# Interface edits in a nanobody directed against a Microviridae nonstructural protein

The target was a nonstructural protein from Microviridae sp., or possibly one domain of it. Its modelled binding site comprised a stretch of strands and loops together with a helix-and-loop region.

Target sequence: MGVHAPSSSIKGHNMTNQMYSIYDEIIQTYNLPFTAINDADAMRMFYNASLNEDTTLHKSPTDFTLYYVAEYNSDTGSYNNITPPKQIIKLTSLNQQNQINE

Starting nanobody (VHH) sequence: QVQLVETGGGSVQAGDSLTLSCAASERILNLHYIGWYRQVPGKEREPVAALLISTGKTNYADSVEGRFTISRDNAKNTMYLRMSSLKPEDTAVYYCAAHKMESPLIVLPYWGQGTQVTVSS

Backbone model:
């Protein structure tokens, strides 16, 4: 009974099974989900996408909020929903944080 | 690039109905969602109505709920805004919009040039 340590040789591995979605206030819908290692990784992906001047994220940042929506279990192929979805950050707040840290 | 051309604007009296049309250069079925916005001089462009292509879900601004209806005709690549019970405060330039999803993180907006709607008391 190996309750104290996994028998796997993978140590310190961060699962990329966390699933996030951008909520769009205009249509009141969660966009197609994407995976990230953790909240910080998802926030970096969200911010980097907003730097693309052609996107709605860049043009209308007030409309978008990042949520944590599910965890994917790679052993079973199943999802564990986060109910209700956990709000991570509004894009406007994320943009303000990154302007301060520059 | 998605080109959008609005038609159907004009001057009407309070209580009248008017239907705006927006022809798209791309198949509407390839879009993420479509919508209508309006702008009064000196104010920011505001959303009026939106329609999600995949499910047909709609969302309306509170000020137009029950009076305006967004729709589309996929065969004609055309979206519509049917406006009924028009009020003077509905006077604005109306823009159609299309949102095309390239990835979960990349949605591209496209705008028409706008059409004026004027509602007299």
């Amino acid at each position: 009974m190996g309750v104290h340590a996994p028998s796997s040789s993978i140590k310190g591995h961060n699962m990329t099974n966390q699933m996030y979605s951008i909520y769009d206030e205009i249509i009141q819908t969660y966009n197609l989900p994407f995976t990230a290692i953790n909240d910080a990784d998802a926030m970096r992906m969200f911010y980097n996408a907003s730097l693309n001047e052609d996107t709605t994220l860049h043009k209308s940042p007030t409309d978008f909020t990042l949520y944590y929506v599910a965890e994917y279990n790679s052993d079973t192929g199943s999802y564990n929903n986060i109910t209700p979805p956990k709000q991570i950050i509004k894009l406007t707040s994320l943009n303000q944080q990154n302007q301060i840290n520059e | 690039q998605v080109q959008l051309v609005e038609t159907g604007g004009g001057s009407v009296q309070a209580g009248d109905s008017l239907t705006l049309s927006c022809a798209a250069s791309e198949r509407i079925l390839n879009l993420h969602y479509i919508g209508w916005y309006r702008q009064v001089p000196g104010k920011e462009r505001e959303p009026v109505a939106a329609l999600l292509i995949s499910t047909g879900k709609t969302n309306y601004a509170d000020s137009v709920e029950g009076r305006f209806t967004i729709s589309r005709d996929n065969a004609k690549n055309t979206m519509y805004l049917r406006m009924s019970s028009l009020k003077p405060e509905d006077t604005a330039v109306y823009y159609c919009a299309a949102h095309k999803m390239e990835s979960p993180l990349i949605v591209l907006p496209y705008w028409g040039q706008g059409t004026q709607v004027t509602v007299s008391s």

Residues were numbered sequentially along each chain, without an antibody numbering scheme. Initially, the binder's CDR1 and CDR2 loops met the target between Asp24 and Asn31, while CDR3 covered a hydrophobic patch around target Phe34 and reached the segment from Asp54 to Lys59. All structures and binding effects described here were computed, and experiments would be required to confirm them.

1. The CDR3 edit P109V gave a predicted gain over the starting design and became the current lead. Proline had rested against target Thr55, Thr56 and Lys59, whereas valine formed a backbone-to-backbone hydrogen bond with target Asp54. Valine has the amide hydrogen that proline lacks, which may have permitted this bond. Other contacts shifted too, with binder His99 reaching target Thr56, so the bond need not have caused the gain.

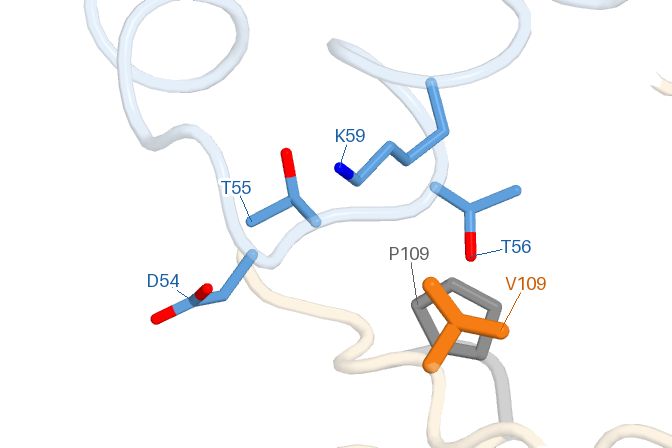
P109V is shown with the old side chain in gray, the new one in orange, and target Asp54, Thr55, Thr56 and Lys59 in blue. Dashes in these pictures mark polar contacts in a single prediction; the discussion ignores those that don't recur across predictions.

2. M101Q, in CDR3, left predicted binding about the same and was not kept. Methionine had touched target Asn31 and Leu32; glutamine retained only Leu32, and binder Pro104 lost contact with target Pro33 and Phe34. The interface apparently tolerated this lighter packing.

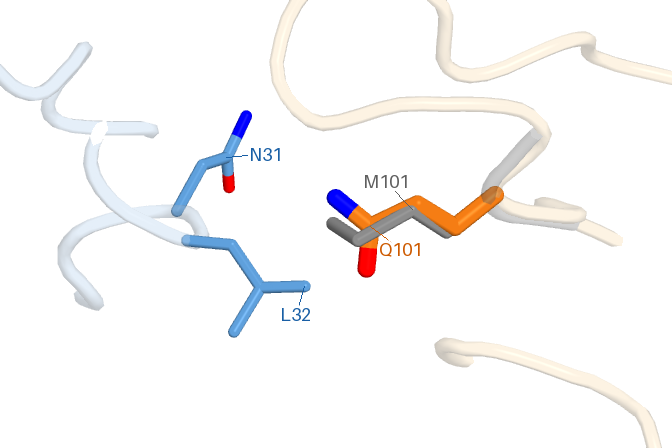
M101Q is shown beside target Asn31 and Leu32.

3. L29S/H99V outperformed the current lead in silico, and both edits were carried forward. Neither leucine nor serine at CDR1 position 29 contacted the target consistently. In CDR3, Val99 gave up histidine's hydrogen bond to target Thr56 but still lay against that residue. A compact nonpolar side chain may have fitted better there, although the effects of the two edits could not be separated.

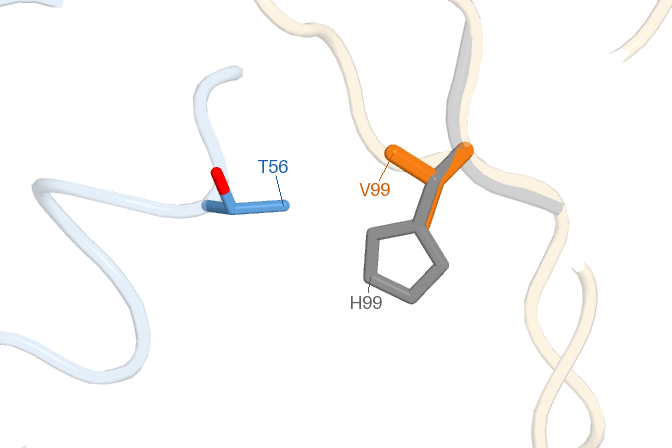
H99V is shown beside target Thr56.

4. Y33L, in CDR1, produced a large predicted loss and was discarded. Tyrosine had hydrogen-bonded to target Asp24 while packing against Asp24, Ile26 and Ile27. The variant could not be placed reliably on the target, but leucine has neither the hydroxyl nor the broad ring that probably suited this partly acidic, partly hydrophobic surface.

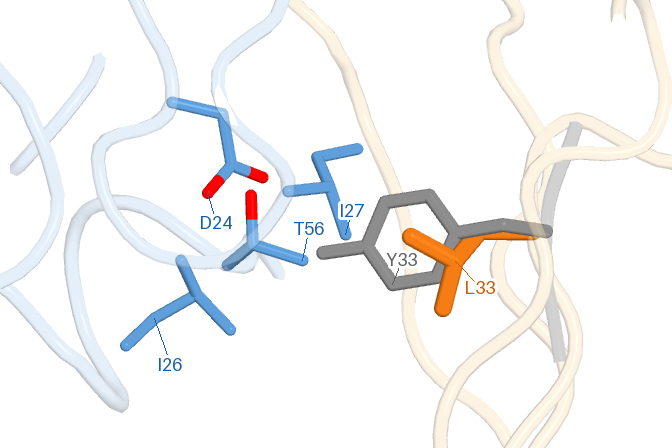
Y33L is shown with target Asp24, Ile26, Ile27 and Thr56.

5. Y33K/N59R was predicted to bind far worse, and the current lead stood. Lys33 formed a salt bridge with target Asp24 and touched Ile27, but lacked tyrosine's contact with Ile26. In CDR2, Arg59 kept asparagine's hydrogen bond to the target backbone at Ile26 but not at Glu25. Binder Ala50 also left target Ile26. Charge pairing seemingly could not offset these losses, though neither edit could be blamed individually.

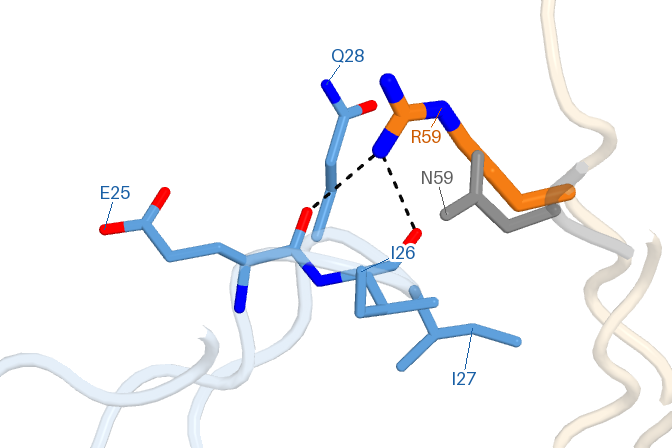
N59R is shown with target Glu25, Ile26, Ile27 and Gln28.

6. K57E/V99I underperformed severely in silico and was dropped. Lys57 in CDR2 had hydrogen-bonded to the backbone of target Gln28, and binder Val99 had touched target Thr56. No dependable model of the new complex emerged. Glutamate cannot donate lysine's hydrogen bond, and isoleucine might have crowded its site, so either edit or both could have been responsible.

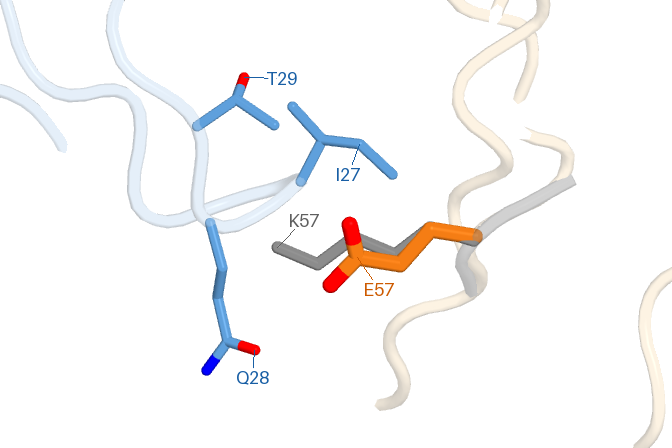
K57E is shown near target Ile27, Gln28 and Thr29, with the variant superimposed on the earlier design's pose.

7. Y33M made a far poorer predicted binder and was rejected. Methionine preserved the contact with target Ile27 but lost Asp24 and Ile26, and the contacts of binder Ala50 and Asn59 were also disturbed. Together with the leucine and lysine variants, this suggested that position 33 needed tyrosine's combination of polar bonding and aromatic packing.

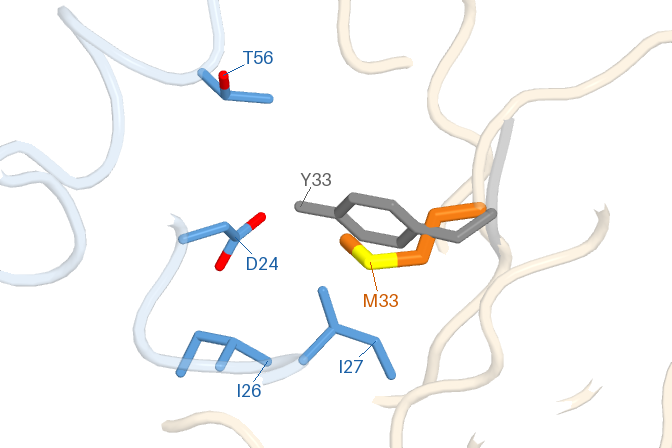
Y33M is shown with target Asp24, Ile26, Ile27 and Thr56.

8. The reversion V109P made no appreciable difference to predicted binding, so valine stayed. Proline lost the backbone bond to target Asp54 but added packing against Thr55, and binder His32 gained a hydrogen bond to target Asn31. These changes may have balanced out, leaving valine without its earlier advantage now that L29S/H99V was present.

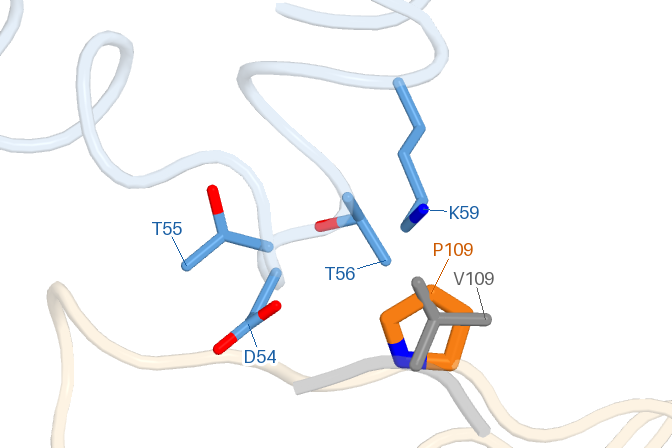
V109P is shown with target Asp54, Thr55, Thr56 and Lys59.

9. V107I/L108I, in CDR3, was predicted to destabilize the complex and was not adopted. Position 107 kept its backbone hydrogen bond with target Thr56, and position 108 still touched target Asp54. The contacts therefore did not explain the loss.

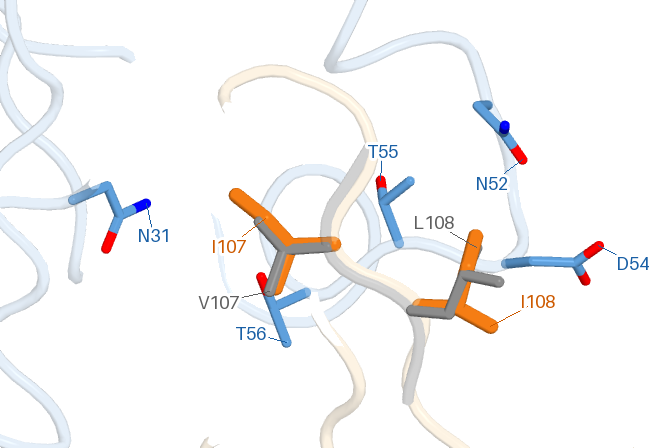
V107I/L108I is shown with target Asn31, Asn52, Asp54, Thr55 and Thr56.

10. A predicted loss followed V107T, which was set aside. Threonine retained valine's backbone bond with target Thr56 and added another hydrogen bond to it, while binder Asn59 lost its bond to target Glu25. Threonine is close to valine in shape, so the new bond may not have repaid the cost of removing water from a hydroxyl group.

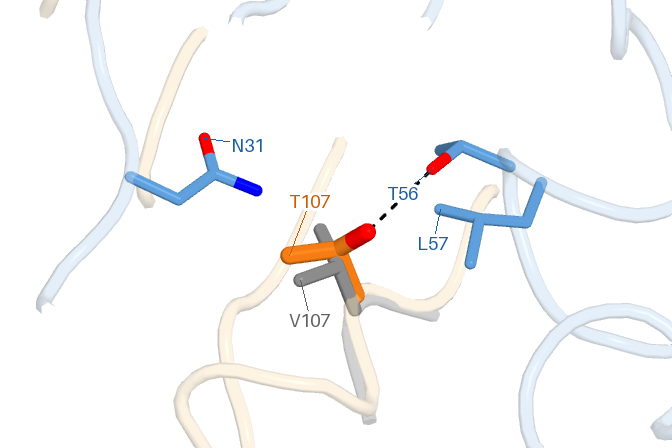
V107T is shown with target Asn31, Thr56 and Leu57.

11. With L52I/P104I, the nanobody was predicted to bind much worse, and neither edit was retained. Leu52 in CDR2 had lain against target Ile27, and Pro104 in CDR3 against target Leu32, Pro33 and Phe34. The variant's binding geometry was uncertain. Altered branching at position 52 and the loss of proline's rigidity were both plausible causes.

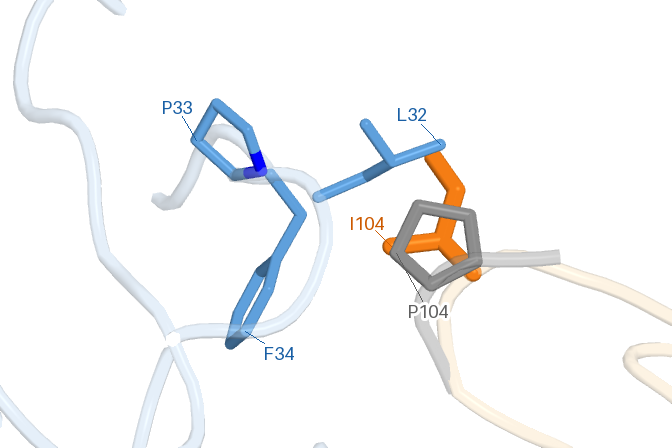
P104I is shown with target Leu32, Pro33 and Phe34.

12. The CDR1 edit H32Y yielded a better predicted binder, which became the current lead. Histidine had only grazed target Asn31, whereas tyrosine both hydrogen-bonded to it and packed against it. Binder Ala50 also gained contact with target Ile27. The longer aromatic side chain probably bridged a gap that histidine spanned only inconsistently.

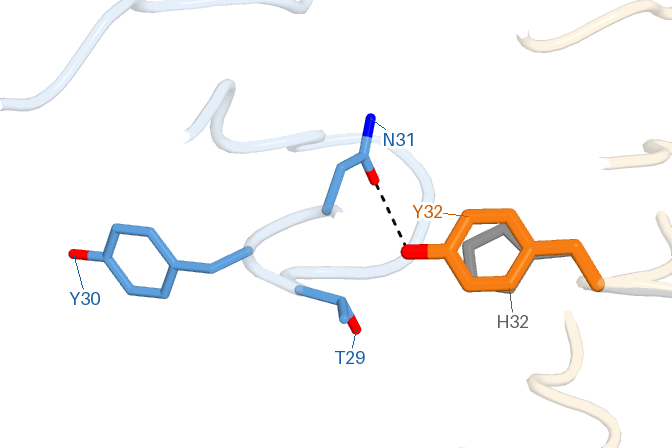
H32Y is shown with target Thr29, Tyr30 and Asn31.

13. V109P, now tested alongside Tyr32, performed on a par with the current lead in silico and was not taken up. Proline exchanged the backbone bond to target Asp54 for contacts with Thr55 and Lys59, while binder Val99 lost target Thr56. As in round 8, the two residues appeared to offer comparable ways of meeting this segment.

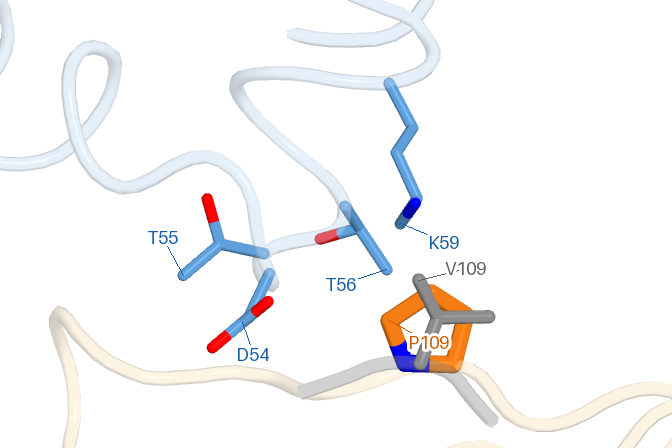
V109P is shown beside target Asp54, Thr55, Thr56 and Lys59.

14. Predicted binding was essentially unchanged by I106R in CDR3, and isoleucine remained. Both side chains made only glancing contact with target Asn52, which probably explained why a long, charged residue was tolerated.

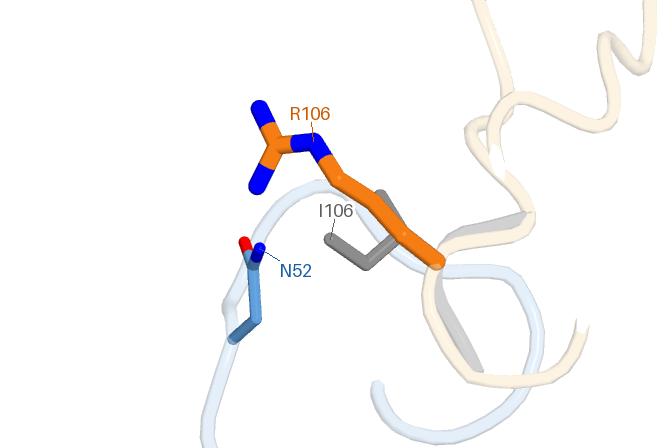
I106R is shown beside target Asn52.

15. V107A underperformed the current lead in silico and was discarded. The backbone bond with target Thr56 survived, but binder Met101 lost contact with target Leu32. Since isoleucine, threonine and alanine all preserved that bond, valine's size and nonpolar character may have mattered for shaping the loop.

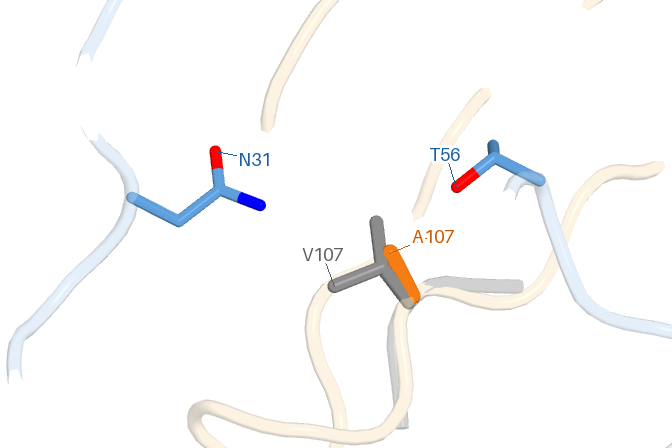
V107A is shown with target Asn31 and Thr56.

16. L108S was predicted to weaken binding, so leucine was kept. Leucine had packed against target Asp54, whereas serine merely brushed Asp54 and Thr55, and binder Ala50 lost target Ile27. The small polar side chain probably covered too little of this target loop.

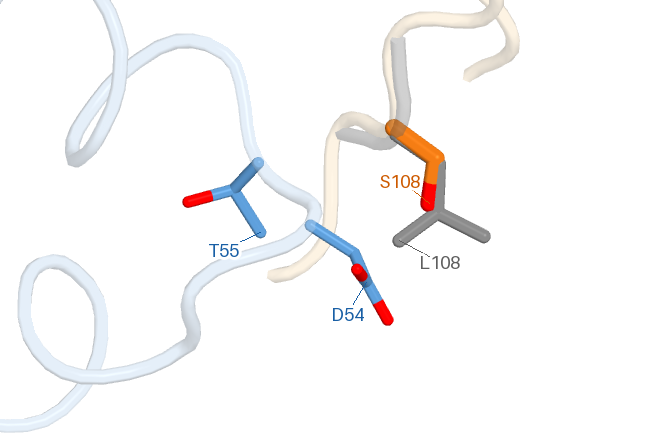
L108S is shown with target Asp54 and Thr55.

17. Y32V brought a large predicted loss and was rejected. Tyrosine had supplied both packing and a hydrogen bond at target Asn31, and no trustworthy arrangement was found for the variant. Valine, being short and nonpolar, would presumably have reproduced neither interaction.

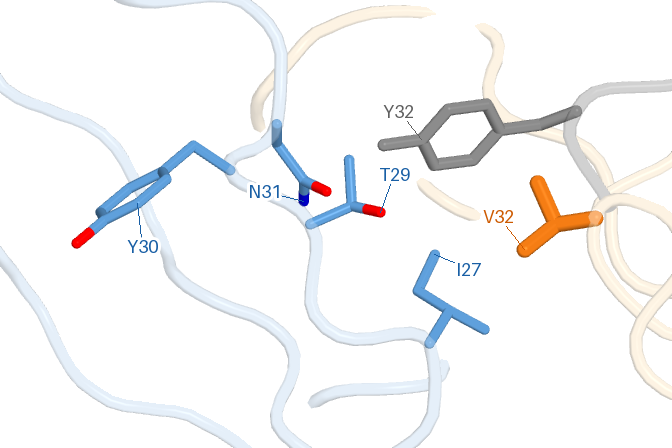
Y32V is shown with target Ile27, Thr29, Tyr30 and Asn31.

The best design overall came from round 12 and carried L29S/H32Y/H99V/P109V. It was predicted to bind far better than the starting nanobody, and its interface was modelled with confidence.

Final sequence: QVQLVETGGGSVQAGDSLTLSCAASERISNLYYIGWYRQVPGKEREPVAALLISTGKTNYADSVEGRFTISRDNAKNTMYLRMSSLKPEDTAVYYCAAVKMESPLIVLVYWGQGTQVTVSS

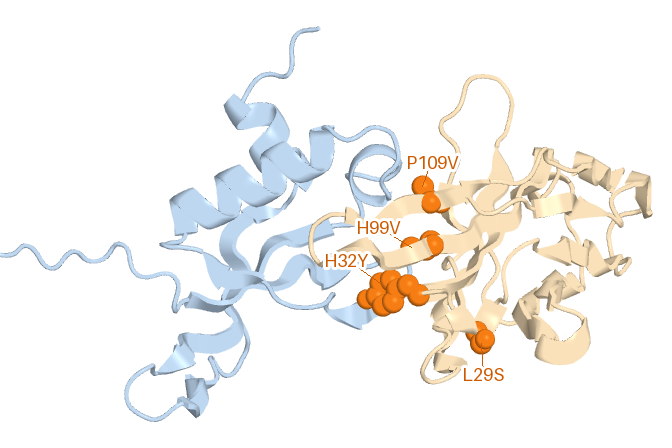
The final complex is shown with the target in pale blue, the binder in pale orange, and side chains that differ from the start as orange spheres.

Taken together, the predictions favored two adjacent tyrosines in CDR1, each combining a hydrogen bond with packing: Tyr32 at target Asn31, and Tyr33 at target Asp24, Ile26 and Ile27. Binder Pro47, Ala50 and Leu52 added nonpolar cover over the same isoleucines, while Lys57 and Asn59 offered hydrogen bonds to the nearby target backbone. In CDR3, Pro104 and Leu105 covered the hydrophobic patch around target Phe34. None of these supporting positions was tested by a single edit.

Along target Asp54 to Thr56, the predictions favored valine at binder position 107 and leucine at 108. Valine at 99 was supported only in combination with Ser29. There was latitude for glutamine at 101, arginine at 106 and, in the later designs, proline at 109. The predictions argued against replacing either CDR1 tyrosine with a nonaromatic residue, against smaller or more polar side chains at 107 and 108, and against the pairs K57E/V99I, L52I/P104I and V107I/L108I. An added salt bridge or hydrogen bond did not by itself ensure a predicted gain.